Biochemist: The target is a bacterial protein with a secretion system C-terminal sorting domain, and we may have just one domain of it.
Target sequence: MPDQFSLHPVWPNPFNASATVTVDLPEASDLSVTVFGLDGREVAVLTQGYRPAGSHNLHFNGEGLATGVYFVQATTGDNQTIVRKVTLLK
Starting minibinder: DKEITIPLKSKEEVEAMKKIVKKFARKNGGKIKEQPNGVLRVVVPLGDTTIVIFVTKKNLYIFIV

The predicted pose of the binder on its target:
């Protein structure tokens, strides 16, 4: 069981088709994981809602997205937030 | 590419940093978004680089891309 909220580095990075986004929750919480492009637009919502404690593996599908830099933001129900950068190379 | 993360130790420091970051973004024609969850995000294109900043409850994230 994780002992702190964490957002793992996105893997693989860079990625070609899809990447894994892993969030550790030390206790059950609402969890929002969103992806933004370099222009600041939200390009994906990987999860939104209540999740139990544990490690959560989420799928980021790069289909339909341009080669470039993206930012993954994970936010818990008490508004703790972690951000990771990932690069998509097609 | 360079990434910098600086801890923020109080609500006062978070709010002060938000003012500084918004001023920087406005001065340089950047995009500013304050999210409902309290996270500030700015995107500032500066020539061949782009500076992306997140001000969160606990951290200042700076990405130079």
């Amino acid at each position: 069981m994780p002992d702190q909220f964490s957002l793992h580095p996105v893997w693989p990075n860079p990625f070609n088709a899809s990447a894994t986004v892993t969030v550790d929750l030390p206790e059950a919480s609402d969890l929002s994981v969103t992806v933004f492009g370099l222009d600041g637009r939200e390009v994906a919502v990987l999860t939104q809602g209540y999740r139990p404690a544990g490690s959560h593996n989420l799928h980021f599908n790069g289909e339909g997205l341009a080669t470039g830099v993206y930012f993954v933001q994970a936010t818990t129900g008490d508004n703790q937030t972690i951000v990771r950068k990932v690069t998509l190379l097609k | 590419d360079k990434e910098i993360t600086i801890p923020l130790k109080s609500k006062e420091e978070v709010e002060a940093m938000k003012k500084i970051v918004k001023k920087f973004a406005r001065k340089n024609g950047g995009k500013i978004k304050e999210q409902p969850n309290g996270v500030l995000r700015v995107v500032v294109p500066l020539g061949d680089t782009t500076i992306v900043i997140f001000v969160t409850k606990k951290n200042l994230y700076i990405f130079i891309v």
What is the site like?

Structural biologist: It is a sheet surface, with target F36, V69, F71 and V83 alongside polar Q73 and K85, edged by loop residues L38, D39, G40 and D78. All structures here are modelled, so every binding effect is a prediction, not a measurement.

Biochemist: Would I regret ordering the binder mutant R41N with F54G?

Structural biologist: Probably; predicted binding is worse than for the starting design, our reference. Binder R41 lies against target F36 and G40, and binder F54 against target F71 and V83. Without them no reliable pose emerges, perhaps because smaller residues leave gaps.

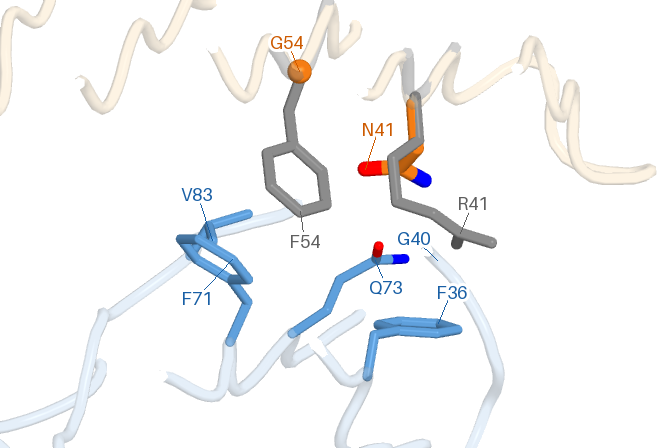
R41N and F54G on the reference pose near target F36, G40, F71 and V83, with old side chains gray, new ones orange and target residues blue. In every panel, a dashed line is a polar contact in that particular model; a bond that most other predictions lack is treated as absent in the text.

Biochemist: Should I prioritize D1R with E3N?

Structural biologist: No particular reason; predicted binding is about level. Both binder acids form salt bridges with target K85. Their replacements make no lasting contact, but the binder sits differently, so those bridges may still matter in the original pose.

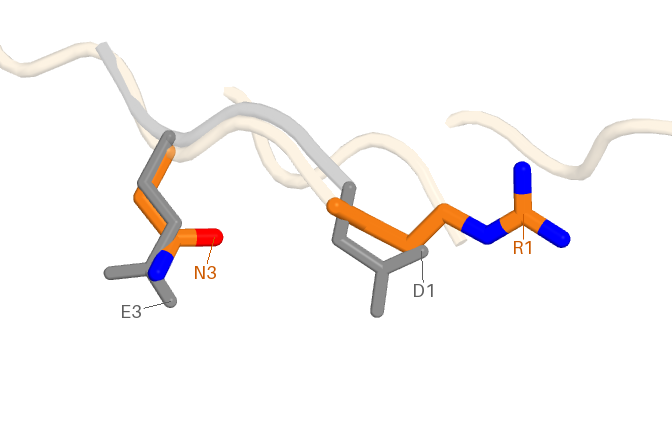
D1R and E3N, with the reference laid onto the new pose and no target residue close enough to draw.

Biochemist: Does binding go down after Q35D with R41K?

Structural biologist: No, it is predicted to hold. Binder D35 keeps the hydrogen bond to target Q73. K41, long and positive like arginine, still rests on target F36 and bonds to the G40 backbone, though it packs less against G40.

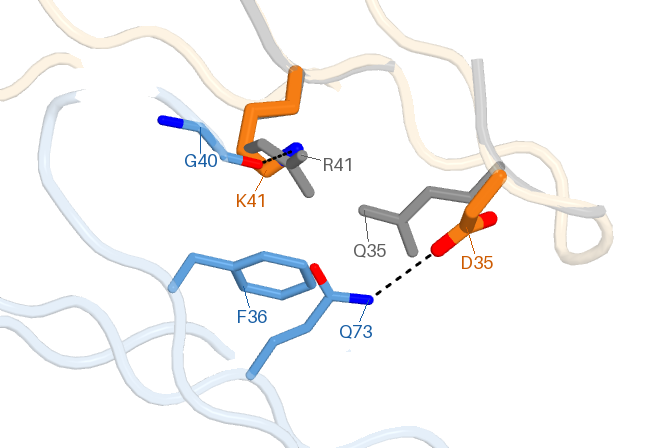
Q35D and R41K near target F36, G40 and Q73.

Biochemist: What happens with F63N and V65A?

Structural biologist: Predicted binding weakens. On the binder's last strand, F63 covers target F71, V83 and K85, while V65 meets L38 and V69. The mutant has no dependable pose, plausibly from losing hydrophobic surface.

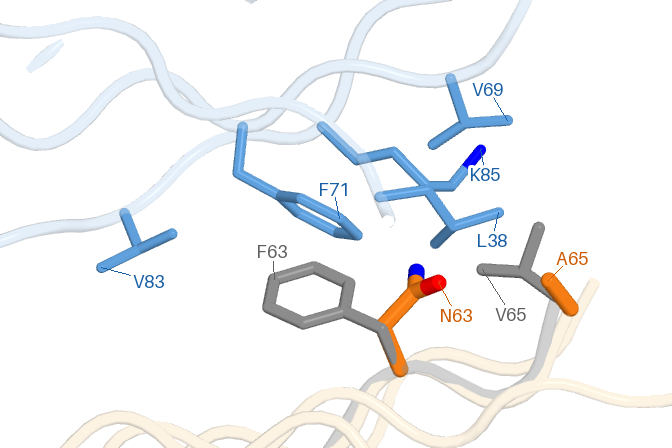
F63N and V65A on the reference pose near target L38, V69, F71, V83 and K85.

Biochemist: Does K33D with P36K improve or spoil binding?

Structural biologist: It is predicted to improve it, and becomes the reference. Neither original residue holds a contact. D33, on the binder's second strand, only grazes target F36, and loop residue K36 stays clear. Binder N37 gains a backbone hydrogen bond to target N79, so removing proline may let the loop adjust, though neither replacement is isolated.

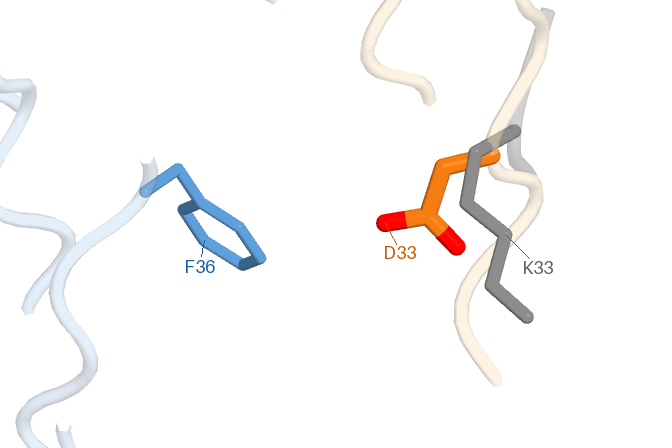
K33D near target F36.

Biochemist: If the binder carried D33E and Q35E, would binding strengthen?

Structural biologist: No, it is predicted to weaken sharply. Binder D33 brushes target F36 and Q35 bonds to target Q73; with two glutamates, no convincing pose remains. Aspartate was tolerated at 35 earlier, so charge there is an incomplete explanation.

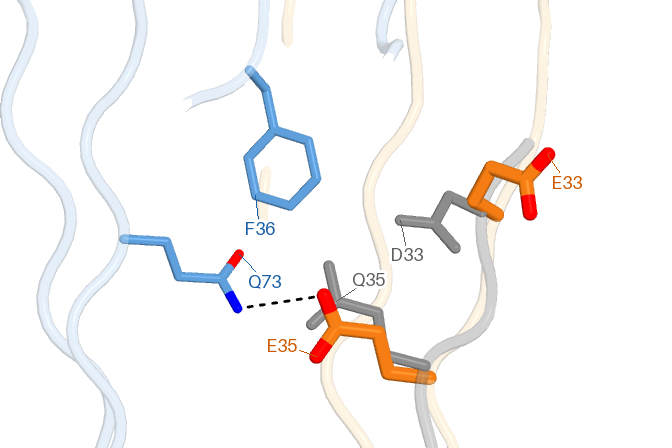
D33E and Q35E near target F36 and Q73.

Biochemist: Would I regret ordering D1N with F54H?

Structural biologist: Probably; predicted binding is much worse, with no trustworthy pose. Asparagine lacks the charge for D1's bridge to target K85, and histidine is a more polar partner than phenylalanine for target F71 and V83. Either could contribute.

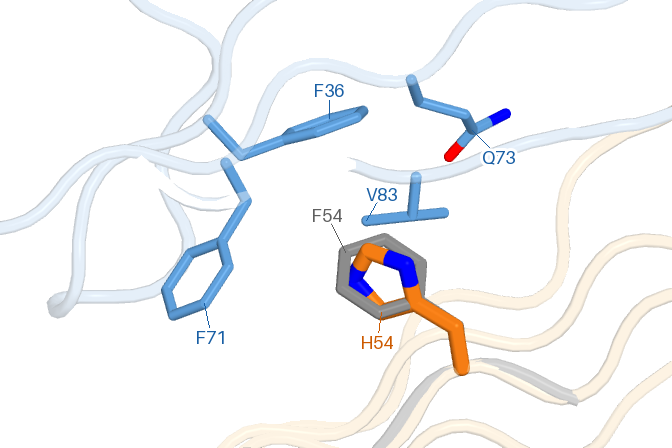
F54H on the reference pose near target F36, F71, Q73 and V83.

Biochemist: Should I prioritize N37Q with Y61L?

Structural biologist: No; predicted binding falls. Binder Q37 still touches target T75 but loses the backbone bond to N79. Binder L61 keeps target V83 but misses I82, which the longer tyrosine reaches. Both losses could count.

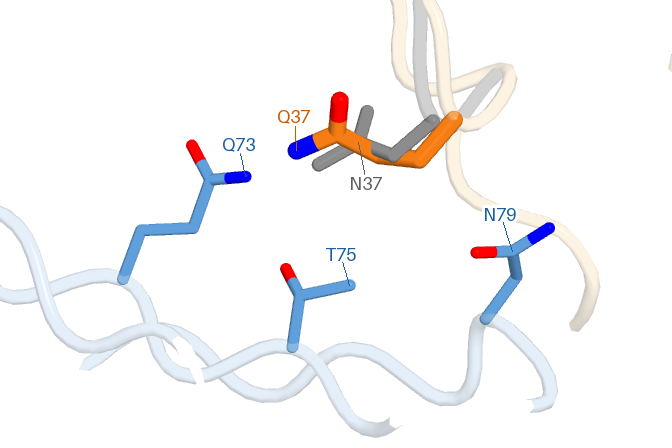
N37Q near target Q73, T75 and N79.

Biochemist: Does binding go down after D33E with F54W?

Structural biologist: Yes, steeply in the prediction, and the pose becomes uncertain. Tryptophan may be too bulky for F54's place against target F71 and V83. However, D33E, beside target F36, also appears in an earlier mutant that fares badly.

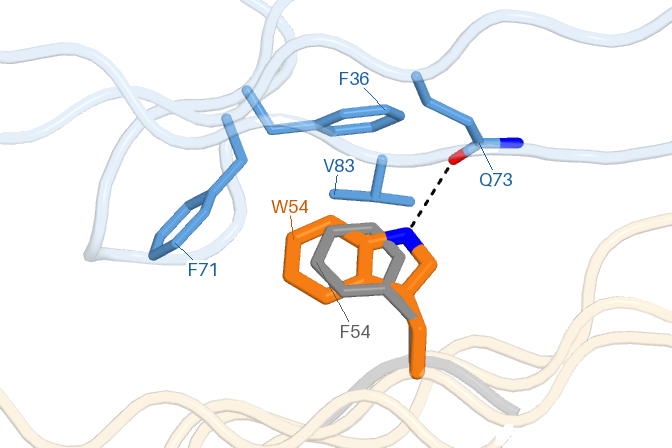
F54W near target F36, F71, Q73 and V83.

Biochemist: What happens with Y61L and F63Y?

Structural biologist: Predicted binding gets far weaker, without a reliable pose. These binder rings normally span target F71, I82, V83 and K85. An earlier Y61L mutant still docks, so I suspect the hydroxyl added at 63 suits this hydrophobic patch poorly.

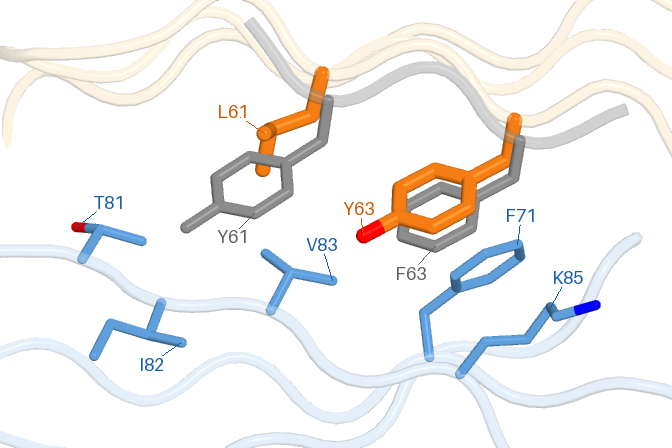
Y61L and F63Y near target F71, I82, V83 and K85.

Biochemist: Does F54Q with K57Y improve or spoil binding?

Structural biologist: It is predicted to spoil it badly, leaving no clear pose. Glutamine offers an amide where F54 covers target F71 and V83. The binder also gives up loop residue K57, which bonds to the target's D78 backbone.

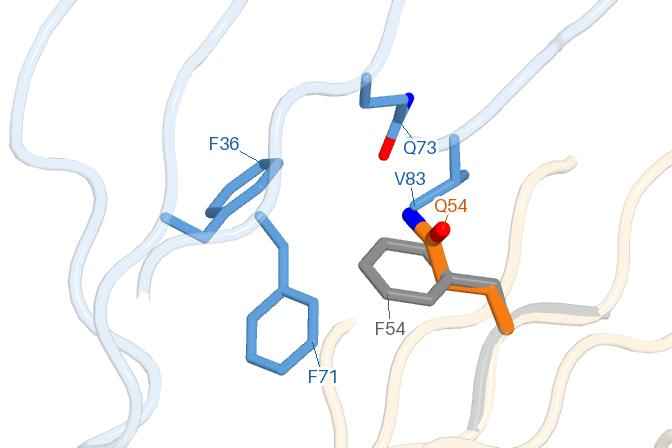
F54Q on the reference pose near target F36, F71, Q73 and V83.

Biochemist: If the binder carried V52Q and F54N, would binding strengthen?

Structural biologist: No, predicted binding drops greatly, and the placement is unreliable. Both original residues press on target F71 from the binder's fourth strand. Burying two amides there probably means shedding water without gaining hydrogen-bond partners.

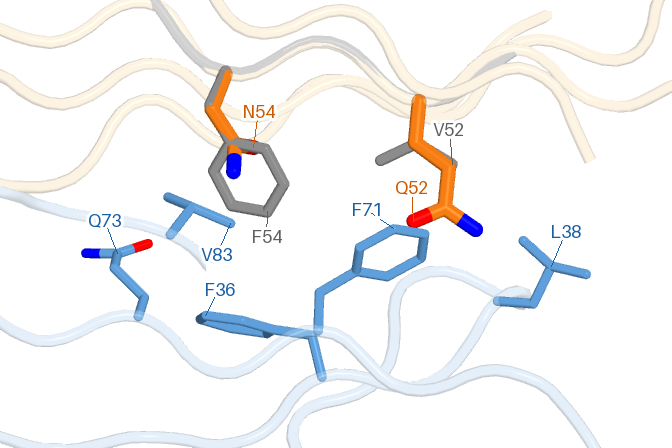
V52Q and F54N on the reference pose near target F36, L38, F71 and V83.

Biochemist: Would I regret ordering K57H with F63E?

Structural biologist: Probably; predicted binding is far worse, with no credible pose. Histidine may not reach target D78 as lysine does. Glutamate puts charge where F63 meets target F71 and V83, a cost that nearby K85 may not offset.

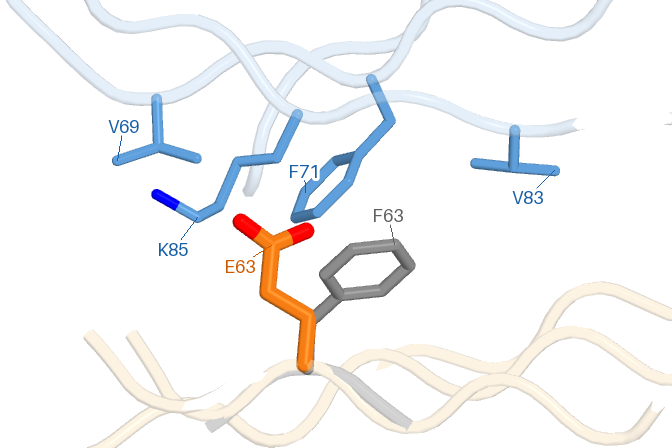
F63E on the reference pose near target V69, F71, V83 and K85.

Biochemist: Should I prioritize A16K with K18R?

Structural biologist: Yes; predicted binding rises greatly, making this the reference. Both positions lie in the binder's helix, with no steady target contact before or after, and binder N37 even loses its bond to target N79. The contacts don't explain the gain.

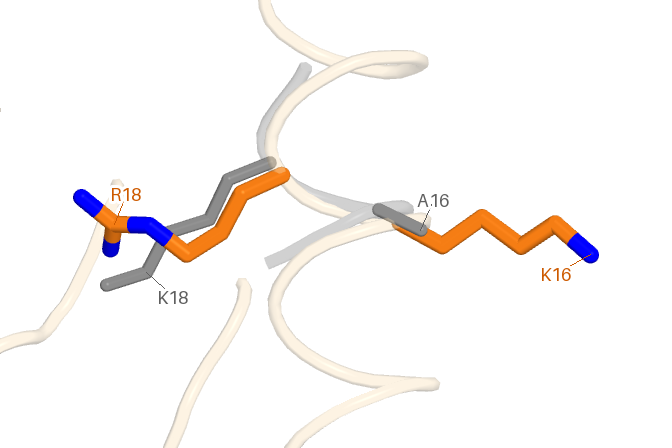
A16K and K18R, with no target residue close enough to draw.

Biochemist: Does binding go down after L46K with N59T?

Structural biologist: No, it is predicted to go up, so both carry forward. Neither strand position engages the target in either form, but binder K57 now rests against target N79. The effect may be indirect.

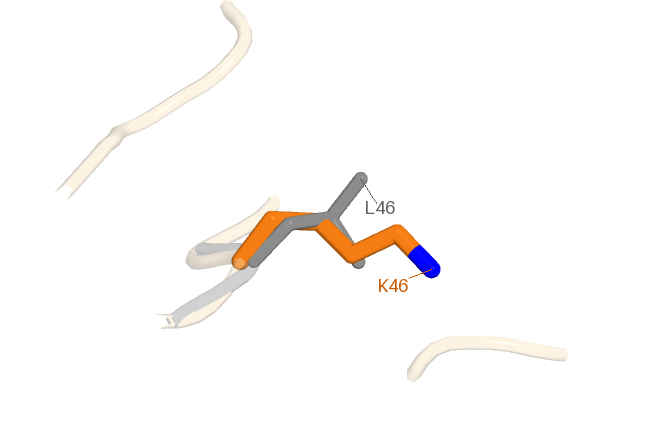
L46K, with no target residue close enough to draw.

Biochemist: What happens with E3Q and V43I?

Structural biologist: Predicted binding gets much weaker. Binder E3 just skims target K85, and V43 skims L38 and G40. Those contacts vanish, along with binder D1's salt bridge to K85. The extra bulk or lost charge may shift the fit.

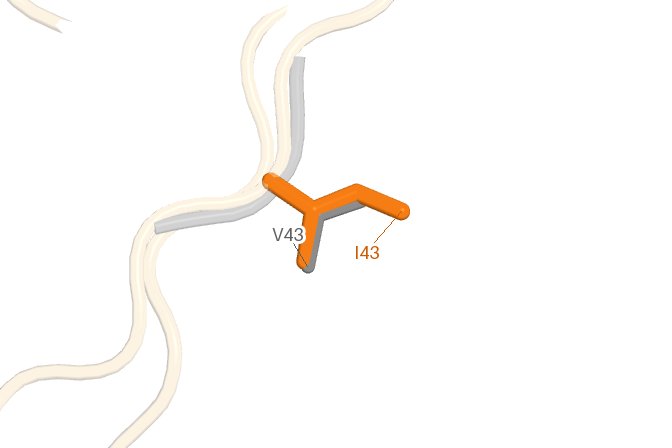
V43I, with the reference laid onto the new pose and no target residue close enough to draw.

Biochemist: Does R41K with K58F improve or spoil binding?

Structural biologist: Neither, by prediction. Binder K41 again keeps target F36 and the G40 backbone bond. F58 packs against target Q80 instead of hydrogen bonding. Binder Y61 picks up target I82 while K57 leaves N79, so the changes may cancel.

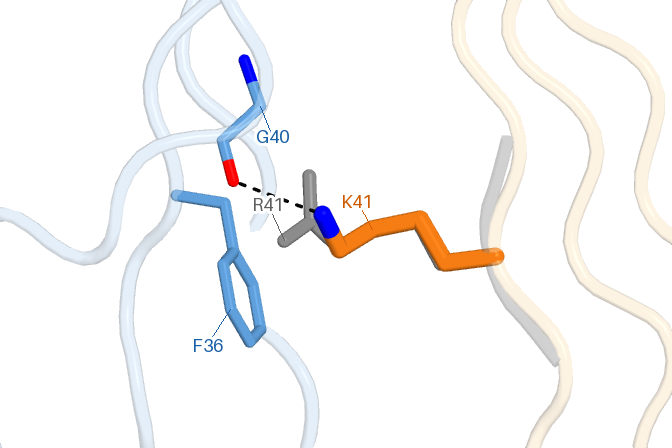
R41K near target F36 and G40.

Biochemist: If the binder carried R41H and K57F, would binding strengthen?

Structural biologist: No, predicted binding stays about the same. Binder H41 still lies against target F36 and G40, and F57 against N79, but their bonds to the G40 and D78 backbones go. So do bonds from binder K31 to target D39 and K58 to Q80. Binder Y61 gains target I82, so packing may compensate.

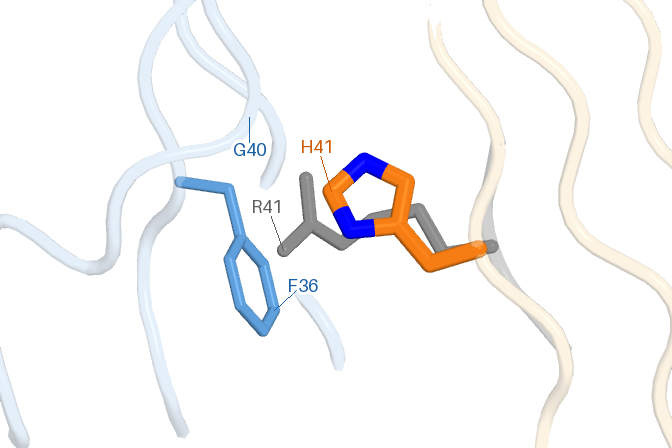
R41H near target F36 and G40.

Biochemist: Which design is best overall?

Structural biologist: The one carrying A16K, K18R, K33D, P36K, L46K and N59T. It is predicted to bind far better than the start, with a confidently modelled interface.
Final sequence: DKEITIPLKSKEEVEKMRKIVKKFARKNGGKIDEQKNGVLRVVVPKGDTTIVIFVTKKTLYIFIV

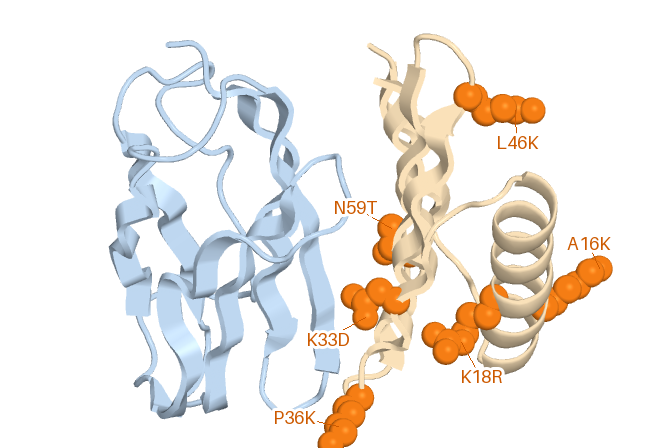
The final complex, target pale blue and binder pale orange, with side chains that differ from the start as orange spheres.

Biochemist: What does this target want from a binder?

Structural biologist: The predictions favor phenylalanines at binder 54 and 63 over target F71 and V83, flanked by hydrophobic V52 and V65 and aromatic Y61. Around them, they favor an acidic N-terminus near target K85, a hydrogen-bonding residue at 35 for Q73, and arginine, lysine or histidine at 41 against F36. Binder 57 and 58 seem to tolerate a ring, and the gains come from positions with little direct contact.

They argue against making the central residues smaller, more polar or bulkier, and against mutants carrying D33E or E3Q with V43I. Replacements always come in pairs here, so each single-position preference remains an inference.